Student: The target is the lysozyme inhibitor LprI N-terminal domain-containing protein from an unclassified Synechococcus.

Target sequence: MVIRLLSLMAASWLLSSSALAQDVLSCTSLQERYQALADQALQQEILLLKAVRQRLCPAISQQAESARSSQPGAEPIDFDALLSCRHRAEAELQATRVPLYRNRRQLAFYTARGAALAREADGWLERKDQAGCP

Starting minibinder: MLSEDEAKASIRKIGQEMADFLSSVGREESAKGILKFAERKIKEYPGDVAKLNKLVEELFVMKAALKEN

Computed backbone of the complex, before any changes:
């Protein structure tokens, strides 16, 4: 689940729009544009990390990929091994850190597409902040 | 960057969200496992705000990856 920024203050502002205000995005619209790009960036990164994990740590990848399985005898997920595998994957990759997310937390991005999407999402977050949205 | 207390709270919150998801799909042992893992990791990094913040990021991504499957 991706944490969403609150946009409640600007909703009433949109309802009082004039013709010139039709070119100005509401706080809700700014949040939606930010969220869509942030979700795409995260999805891109998950695809890469899963592929690298599958190559480096195939047994652990099988445990994680069967998380939705309720079959008897399924091995519990070994979260220490998952974290260790992620650290091995990170050692092979170069990170670009982007301030994405509420509280402007820096996140590591390992694909050019993911980083580009994240930078675009951050641009919408900046515009939302400049508009006085919560 | 979150403070030490904020990072610990986030680690516990994300761990609980992961546990709730795993329980909802019938993986009760893994749900117990993530909660134990989160508490153990918090104890491994006393006062290490940077490592605690990194764990918050790692758990957030791990949660998203689990839900994709």
């Amino acid at each position: 689940m991706v944490i969403r920024l609150l946009s409640l203050m600007a909703a009433s502002w949109l309802l009082s729009s004039s013709a010139l205000a039709q070119d100005v995005l509401s706080c809700t619209s700014l949040q939606e544009r930010y969220q869509a790009l942030a979700d795409q960036a995260l999805q891109q990164e998950i695809l890469l990390l899963k592929a690298v994990r599958q190559r480096l740590c195939p047994a652990i990848s099988q445990q994680a990929e069967s998380a939705r399985s309720s079959q008897p005898g399924a091995e519990p997920i070994d979260f220490d091994a998952l974290l260790s595998c992620r650290h091995r994957a990170e050692a092979e990759l170069q990170a670009t850190r982007v301030p994405l997310y509420r509280n402007r937390r820096q996140l590591a991005f390992y694909t050019a597409r993911g980083a580009a999407l994240a930078r675009e999402a951050d641009g919408w977050l900046e515009r939302k902040d400049q508009a006085g949205c919560p | 960057m979150l403070s030490e207390d904020e990072a610990k709270a986030s680690i516990r919150k994300i761990g609980q969200e992961m546990a709730d998801f795993l329980s909802s799909v019938g993986r009760e042992e893994s749900a117990k496992g993530i909660l134990k893992f989160a508490e153990r990791k918090i104890k491994e990094y006393p006062g290490d705000v940077a490592k605690l913040n990194k764990l918050v990021e790692e758990l957030f991504v791990m949660k998203a990856a689990l839900k994709e499957n």

Tutor: All structures and outcomes here are computed predictions, untested by experiment.

Student: The first mutant has leucine in place of the binder's Glu29, which rests on target Pro76. Is it tighter or looser?

Tutor: Neither; predicted affinity about matches the start, which remains the current lead. Leucine rests on the same proline, so the charge seems dispensable.

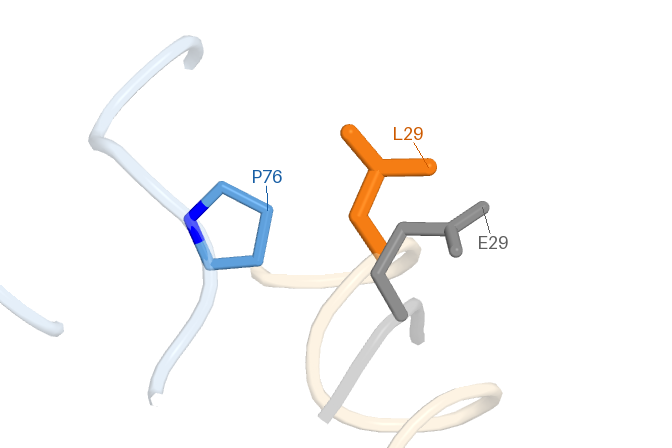
Leucine (orange) in place of Glu29 (gray), beside target Pro76 (blue). These views use one predicted model apiece and draw its polar contacts as dashes; a bond that most other predictions lack is treated as absent in the text.

Student: Lys67 has no steady target contact. Leucine in its place: keep, cut, or indifferent?

Tutor: Indifferent; predicted binding is flat, so lysine stays. Leucine only grazes target Arg68, probably too lightly to matter.

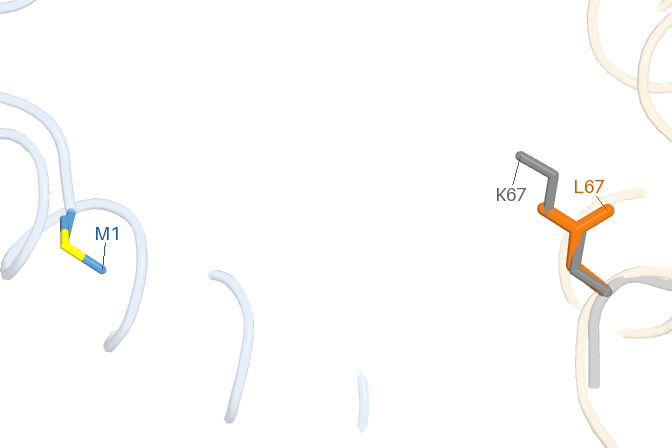
Leucine in place of Lys67, with target Met1.

Student: Assess alanine in place of Ser30, methionine in place of Gly33 and tyrosine in place of Phe37. In this second helix, Ser30 hydrogen-bonds to target Ile77's backbone, Gly33 grazes target Phe79, and Phe37 covers target Phe79, Asp80 and Leu83.

Tutor: Expected to lose much affinity. Tyrosine hydrogen-bonds to target Asp80 but leaves Leu83, the serine's bond disappears, and the binder shifts. Methionine's bulk may contribute, but no swap is isolated.

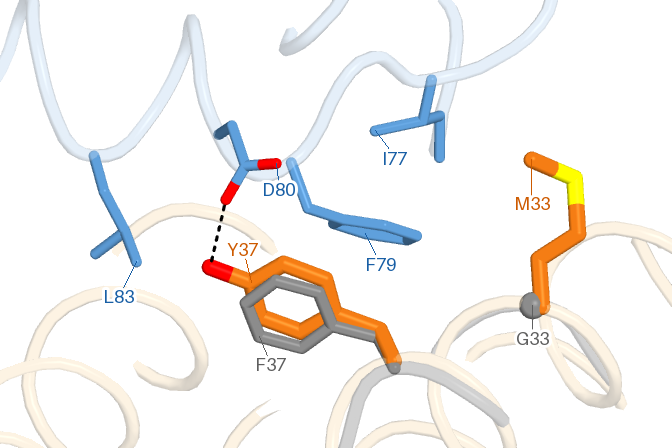
Tyrosine and methionine in place of Phe37 and Gly33, near target Ile77, Phe79, Asp80 and Leu83, with the old binder overlaid on the new pose.

Student: Phe60, in the third helix, lies against target Leu42. Does valine in its place enhance binding?

Tutor: Yes, predicted binding is enhanced, making this the current lead. Valine only brushes Leu42, while binder Val61 gains contact with target Leu107, perhaps because the helix settles differently.

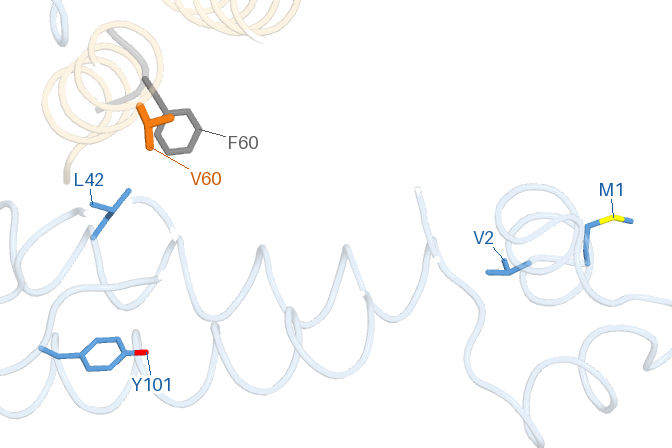
Valine in place of Phe60, with target Leu42 and Tyr101.

Student: Tighter or looser with lysines in place of Ala9 and Arg40, and isoleucine in place of Val61? Ala9 lacks steady contact, Arg40 salt-bridges target Asp80, and Val61 meets target Arg86 and Leu107.

Tutor: Looser, as modelled. Those contacts persist, so they explain little, though binder Lys54 now nears target Arg86 and may repel it.

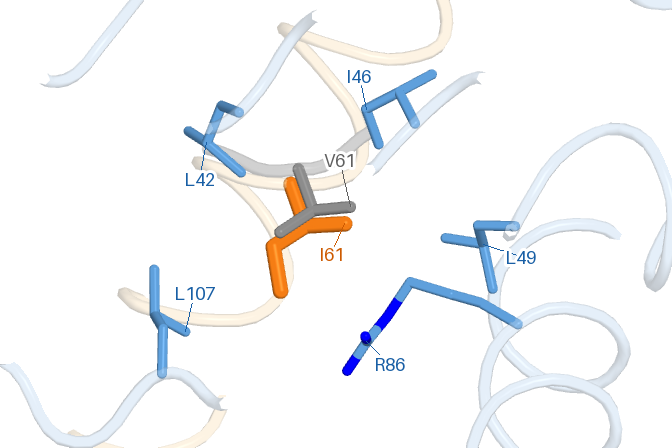
Isoleucine in place of Val61, with target Leu42, Arg86 and Leu107.

Student: Your call on serine in place of Gly33, valine in place of Arg40 and isoleucine in place of Lys41? On the target, the originals respectively graze Phe79, pair with Asp80, and brush Asp80 and Leu83.

Tutor: Cut; predicted binding worsens greatly, and no reliable bound arrangement emerges. Valine cannot form the salt bridge, and serine may crowd target Phe79, but that is inference.

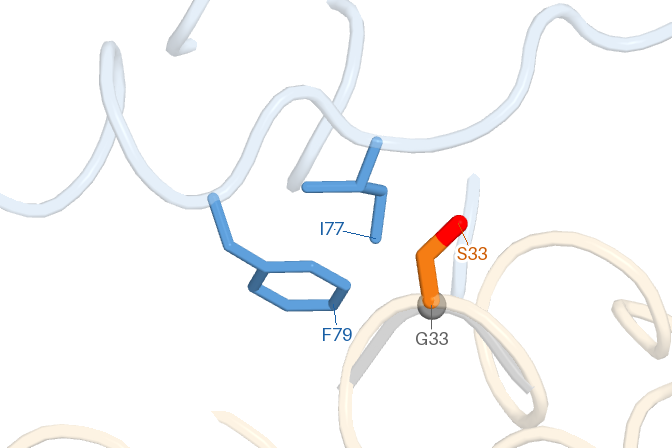
Serine in place of Gly33, overlaid on the earlier pose beside target Ile77 and Phe79.

Student: Assess tryptophans in place of Phe37 and Leu66, with lysine in place of Arg40. Phe37 and Arg40 hold the patch around target Asp80; Leu66 skims target Ala64, Ala67, Arg68 and Ile77.

Tutor: Expect a large affinity loss. Trp37 and Lys40 both bond to target Asp80, and Trp66 lies against target Ala67, Ile77 and Phe79. These contacts don't explain the loss; the rings may be too bulky.

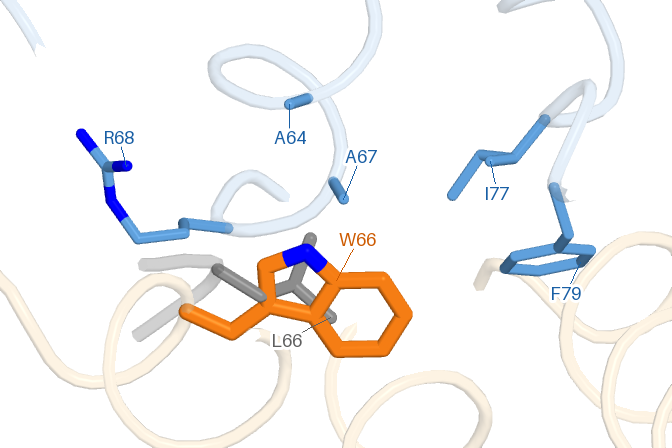
Tryptophan in place of Leu66, with target Ala67, Ile77 and Phe79.

Student: Is binding enhanced by isoleucine in place of Gly33, lysine in place of Met62 and tryptophan in place of Glu68? Gly33 borders target Phe79, Met62 meets target Leu82, and Glu68 touches target Ile46 and bonds to its Lys50 and Arg68.

Tutor: No, it is sharply diminished in the prediction, with no dependable placement. Crowding, a buried charge and a lost salt bridge to target Lys50 are all plausible causes.

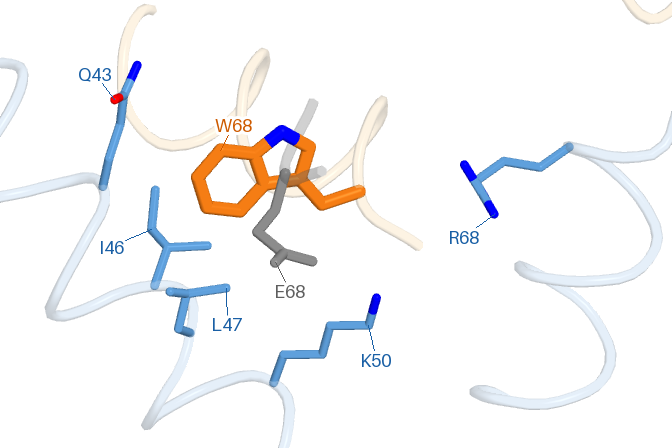
Tryptophan in place of Glu68, with target Ile46, Lys50 and Arg68.

Student: Tighter or looser with histidine in place of Leu22, glutamine in place of Glu29 and leucine in place of Phe37? Leu22 skims target Ala67, Ile77 and Phe79; the others cover target Pro76 and the Phe79 patch.

Tutor: Far looser, by prediction. His22 meets target Phe79 and Gln29 keeps the proline contact, but Leu37 retains only Phe79, losing target Asp80 and Leu83. That patch may need a broad ring, and histidine may be too polar for it.

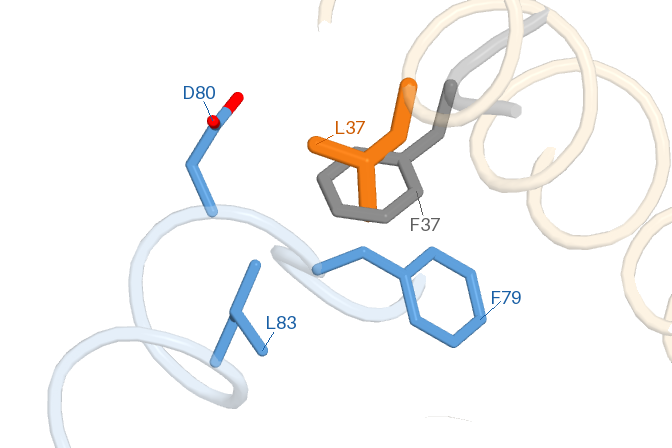
Leucine in place of Phe37, with target Phe79, Asp80 and Leu83.

Student: Keep or cut phenylalanine in place of Val25, arginine in place of Ser30 and tyrosine in place of Phe37? Val25 brushes target Ala67, Ser69 and Ser70; the others hold target Ile77 and the Phe79 patch.

Tutor: Cut; computed binding is far worse, and the binder's position is uncertain. Arginine may not fit where serine tucks against the target's loop, though the other swaps could share the blame.

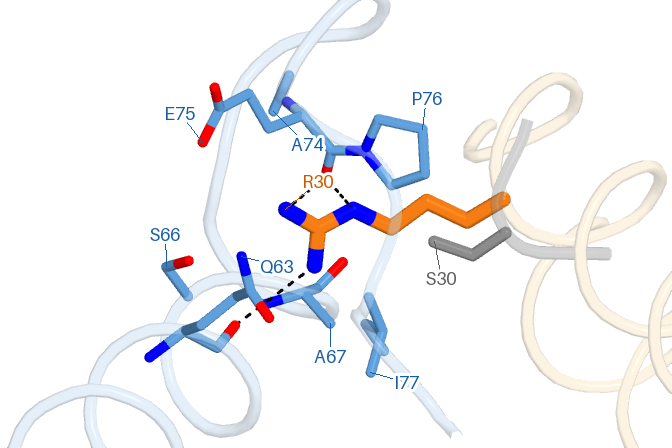
Arginine in place of Ser30, with target Glu75, Pro76 and Ile77.

Student: Assess methionine in place of Lys41, isoleucine in place of Val60 and phenylalanine in place of Leu66. The originals make light contact around target Asp80, Leu42 and Ile77, respectively.

Tutor: Expected to lose affinity. Met41 has no steady partner, Ile60 reaches target Leu107, and Phe66 nestles against target Ala64, Ile77, Phe79 and Leu82. With that added packing, the cause is unclear.

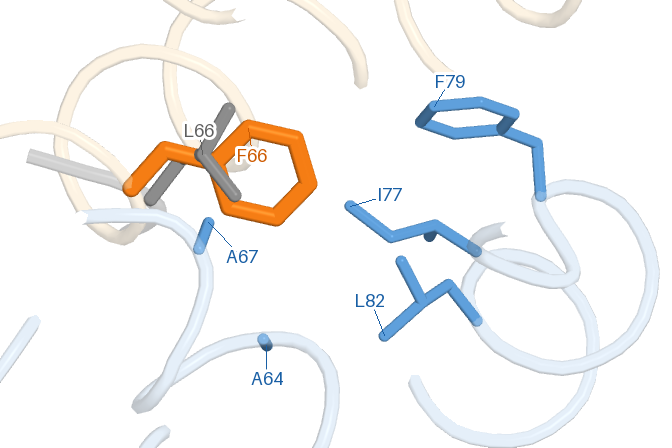
Phenylalanine in place of Leu66, with target Ala64, Ile77, Phe79 and Leu82.

Student: Binder Ala64 sits against target Leu42 and Ile46. Does tryptophan in its place enhance binding?

Tutor: No, predicted binding is diminished. The ring trades target Leu42 for Gln43, and binder Glu68 loses its salt bridge to target Lys50. A small side chain probably lets the helices sit closer.

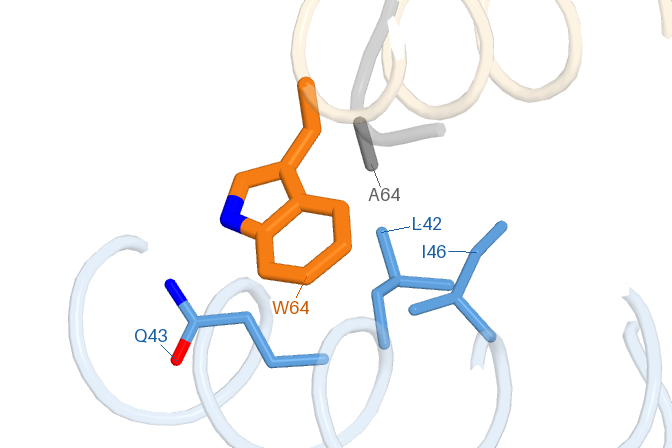
Tryptophan in place of binder Ala64, with target Leu42, Gln43 and Ile46.

Student: Tighter or looser with aspartate in place of Glu57, leucine in place of Val61 and alanine in place of Lys67? Glu57 touches target Arg105 and Leu107, Val61 touches target Arg86 and Leu107, and Lys67 has no steady partner.

Tutor: Much looser, as modelled. Asp57 loses contact, perhaps from shorter reach. Leu61 gains target Leu42 while binder Ala64 loses it, suggesting crowding. The new alanine stays unengaged.

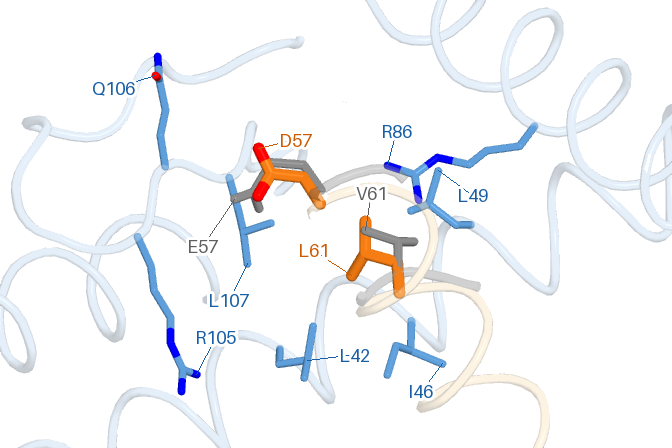
Leucine and aspartate in place of Val61 and Glu57, with target Leu42, Arg86, Arg105 and Leu107.

Student: Your call on glutamine in place of Met18 and isoleucines in place of Val61 and Leu66? Met18 grazes target Phe79, Val61 meets target Arg86 and Leu107, and Leu66 skims target Ile77 and its surroundings.

Tutor: Cut; predicted binding worsens. Gln18 loses contact, Ile66 leans on target Ile77, and Ile61 trades target Leu107 for Leu42. Binder Glu68's salt bridge also goes, so the third helix may fit less well.

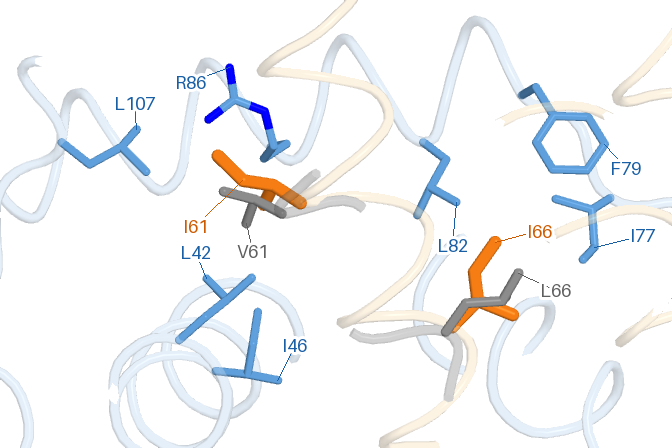
Isoleucines in place of Val61 and Leu66, with target Leu42, Ile77, Arg86 and Leu107.

Student: Assess serines in place of Arg27 and Glu68, with phenylalanine in place of Val60. In the loops, Arg27 bonds to the target backbone at Ser66 and Glu75, and Glu68 pairs with target Lys50. Val60 brushes target Leu42.

Tutor: Expected to gain affinity, so all three enter the current lead. Ser27 bonds to target Ala67's backbone, Ser68 makes backbone hydrogen bonds with target Lys50 and Arg68, and Phe60 covers target Leu42 again. Since valine alone beats phenylalanine, the serines plausibly drive the gain by letting the loops approach closely.

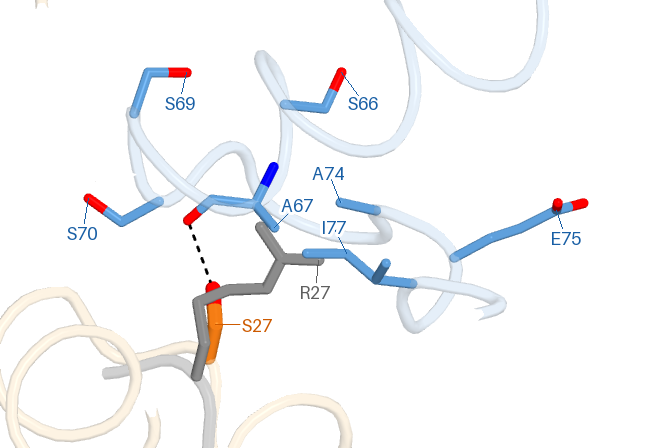
Serine in place of Arg27, with target Ser66, Ala67 and Glu75.

Student: Val61 now rests on target Arg86. Does serine in its place enhance binding?

Tutor: No, predicted binding is essentially unaltered, so valine stays. Serine adds a hydrogen bond to Arg86, perhaps offset by binder Ala64 leaving target Leu42.

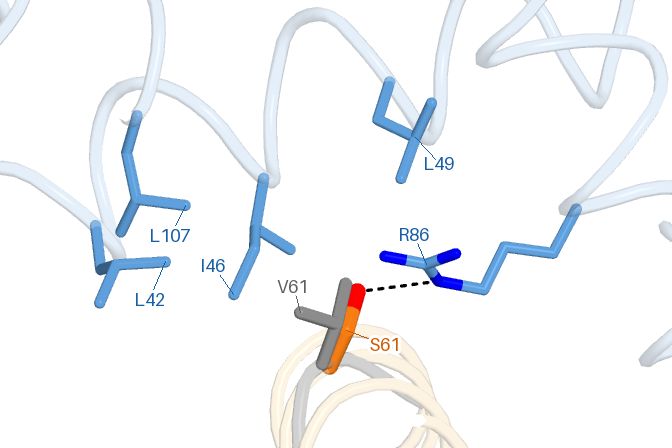
Serine in place of Val61, with target Leu42 and Arg86.

Student: Tighter or looser with serine in place of Met18, alanine in place of Glu29 and aspartate in place of Glu58? Met18 grazes target Phe79, Glu29 meets target Pro76, and Glu58 touches target Leu83 and Arg86 while hydrogen-bonding to its His87.

Tutor: Tighter, by prediction, and this becomes the current lead. Ser18 lacks steady contact and Ala29 keeps the proline. Asp58 retains its partners, and both it and binder Glu57 now salt-bridge target Arg86. That pairing may outweigh repulsion from target Glu90, though no swap earns sole credit.

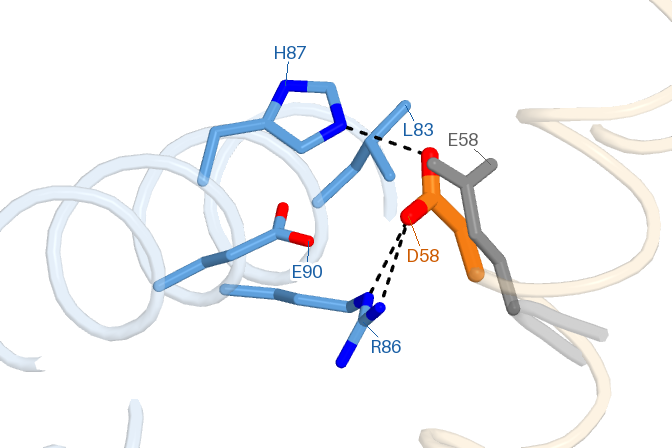
Aspartate in place of Glu58, with target Leu83, Arg86, His87 and Glu90.

Student: Keep or cut glutamine in place of Asp58, that partner of target Arg86?

Tutor: Cut; predicted binding worsens. Neutral glutamine keeps target Leu83 and His87 but loses Arg86, suggesting that the short acid's salt bridge matters.

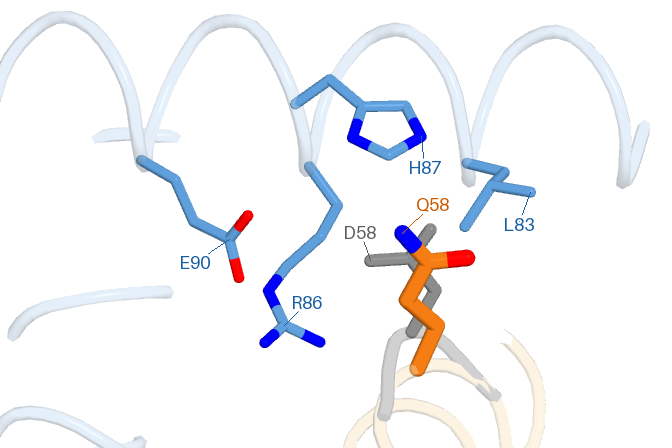
Glutamine in place of Asp58, with target Leu83, Arg86, His87 and Glu90.

Student: Which design is best overall?

Tutor: The one carrying Ser18, Ser27, Ala29, Asp58 and Ser68, with Phe60 restored. It is predicted to bind far better than the start, with a confidently modelled interface.

Its sequence: MLSEDEAKASIRKIGQESADFLSSVGSEASAKGILKFAERKIKEYPGDVAKLNKLVEDLFVMKAALKSN

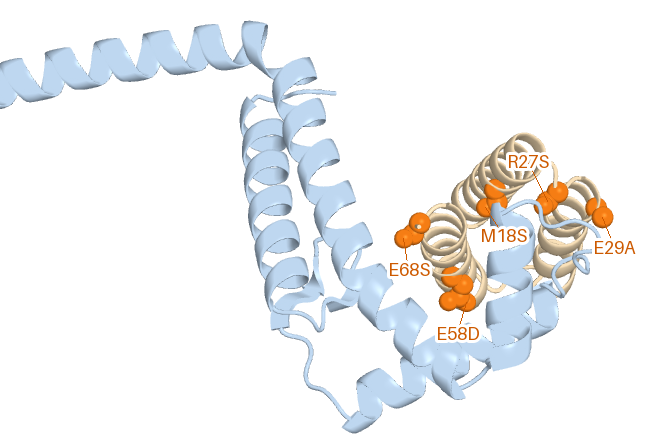
The final complex, target pale blue and binder pale orange, with side chains that differ from the start as orange spheres.

Student: What does this target want from a binder?

Tutor: In the binder's second helix, the predictions favor Ser30 bonding to target Ile77's backbone, tiny Gly33 and aromatic Phe37 beside target Phe79, and a positive residue at 40 facing target Asp80. That evidence comes from combined swaps.

In the third helix, they favor acidic Glu57 and Asp58 around target Arg86, a compact residue at 61, and small Ala64 against target Leu42 and Ile46. Serines appear to suit binder loop positions 27 and 68, while 29 and 67 tolerate change.

They disfavor glutamine at binder position 58, tryptophan at 64, and combinations that enlarge 33, 61 or 66, even when the bigger side chain touches more of the target.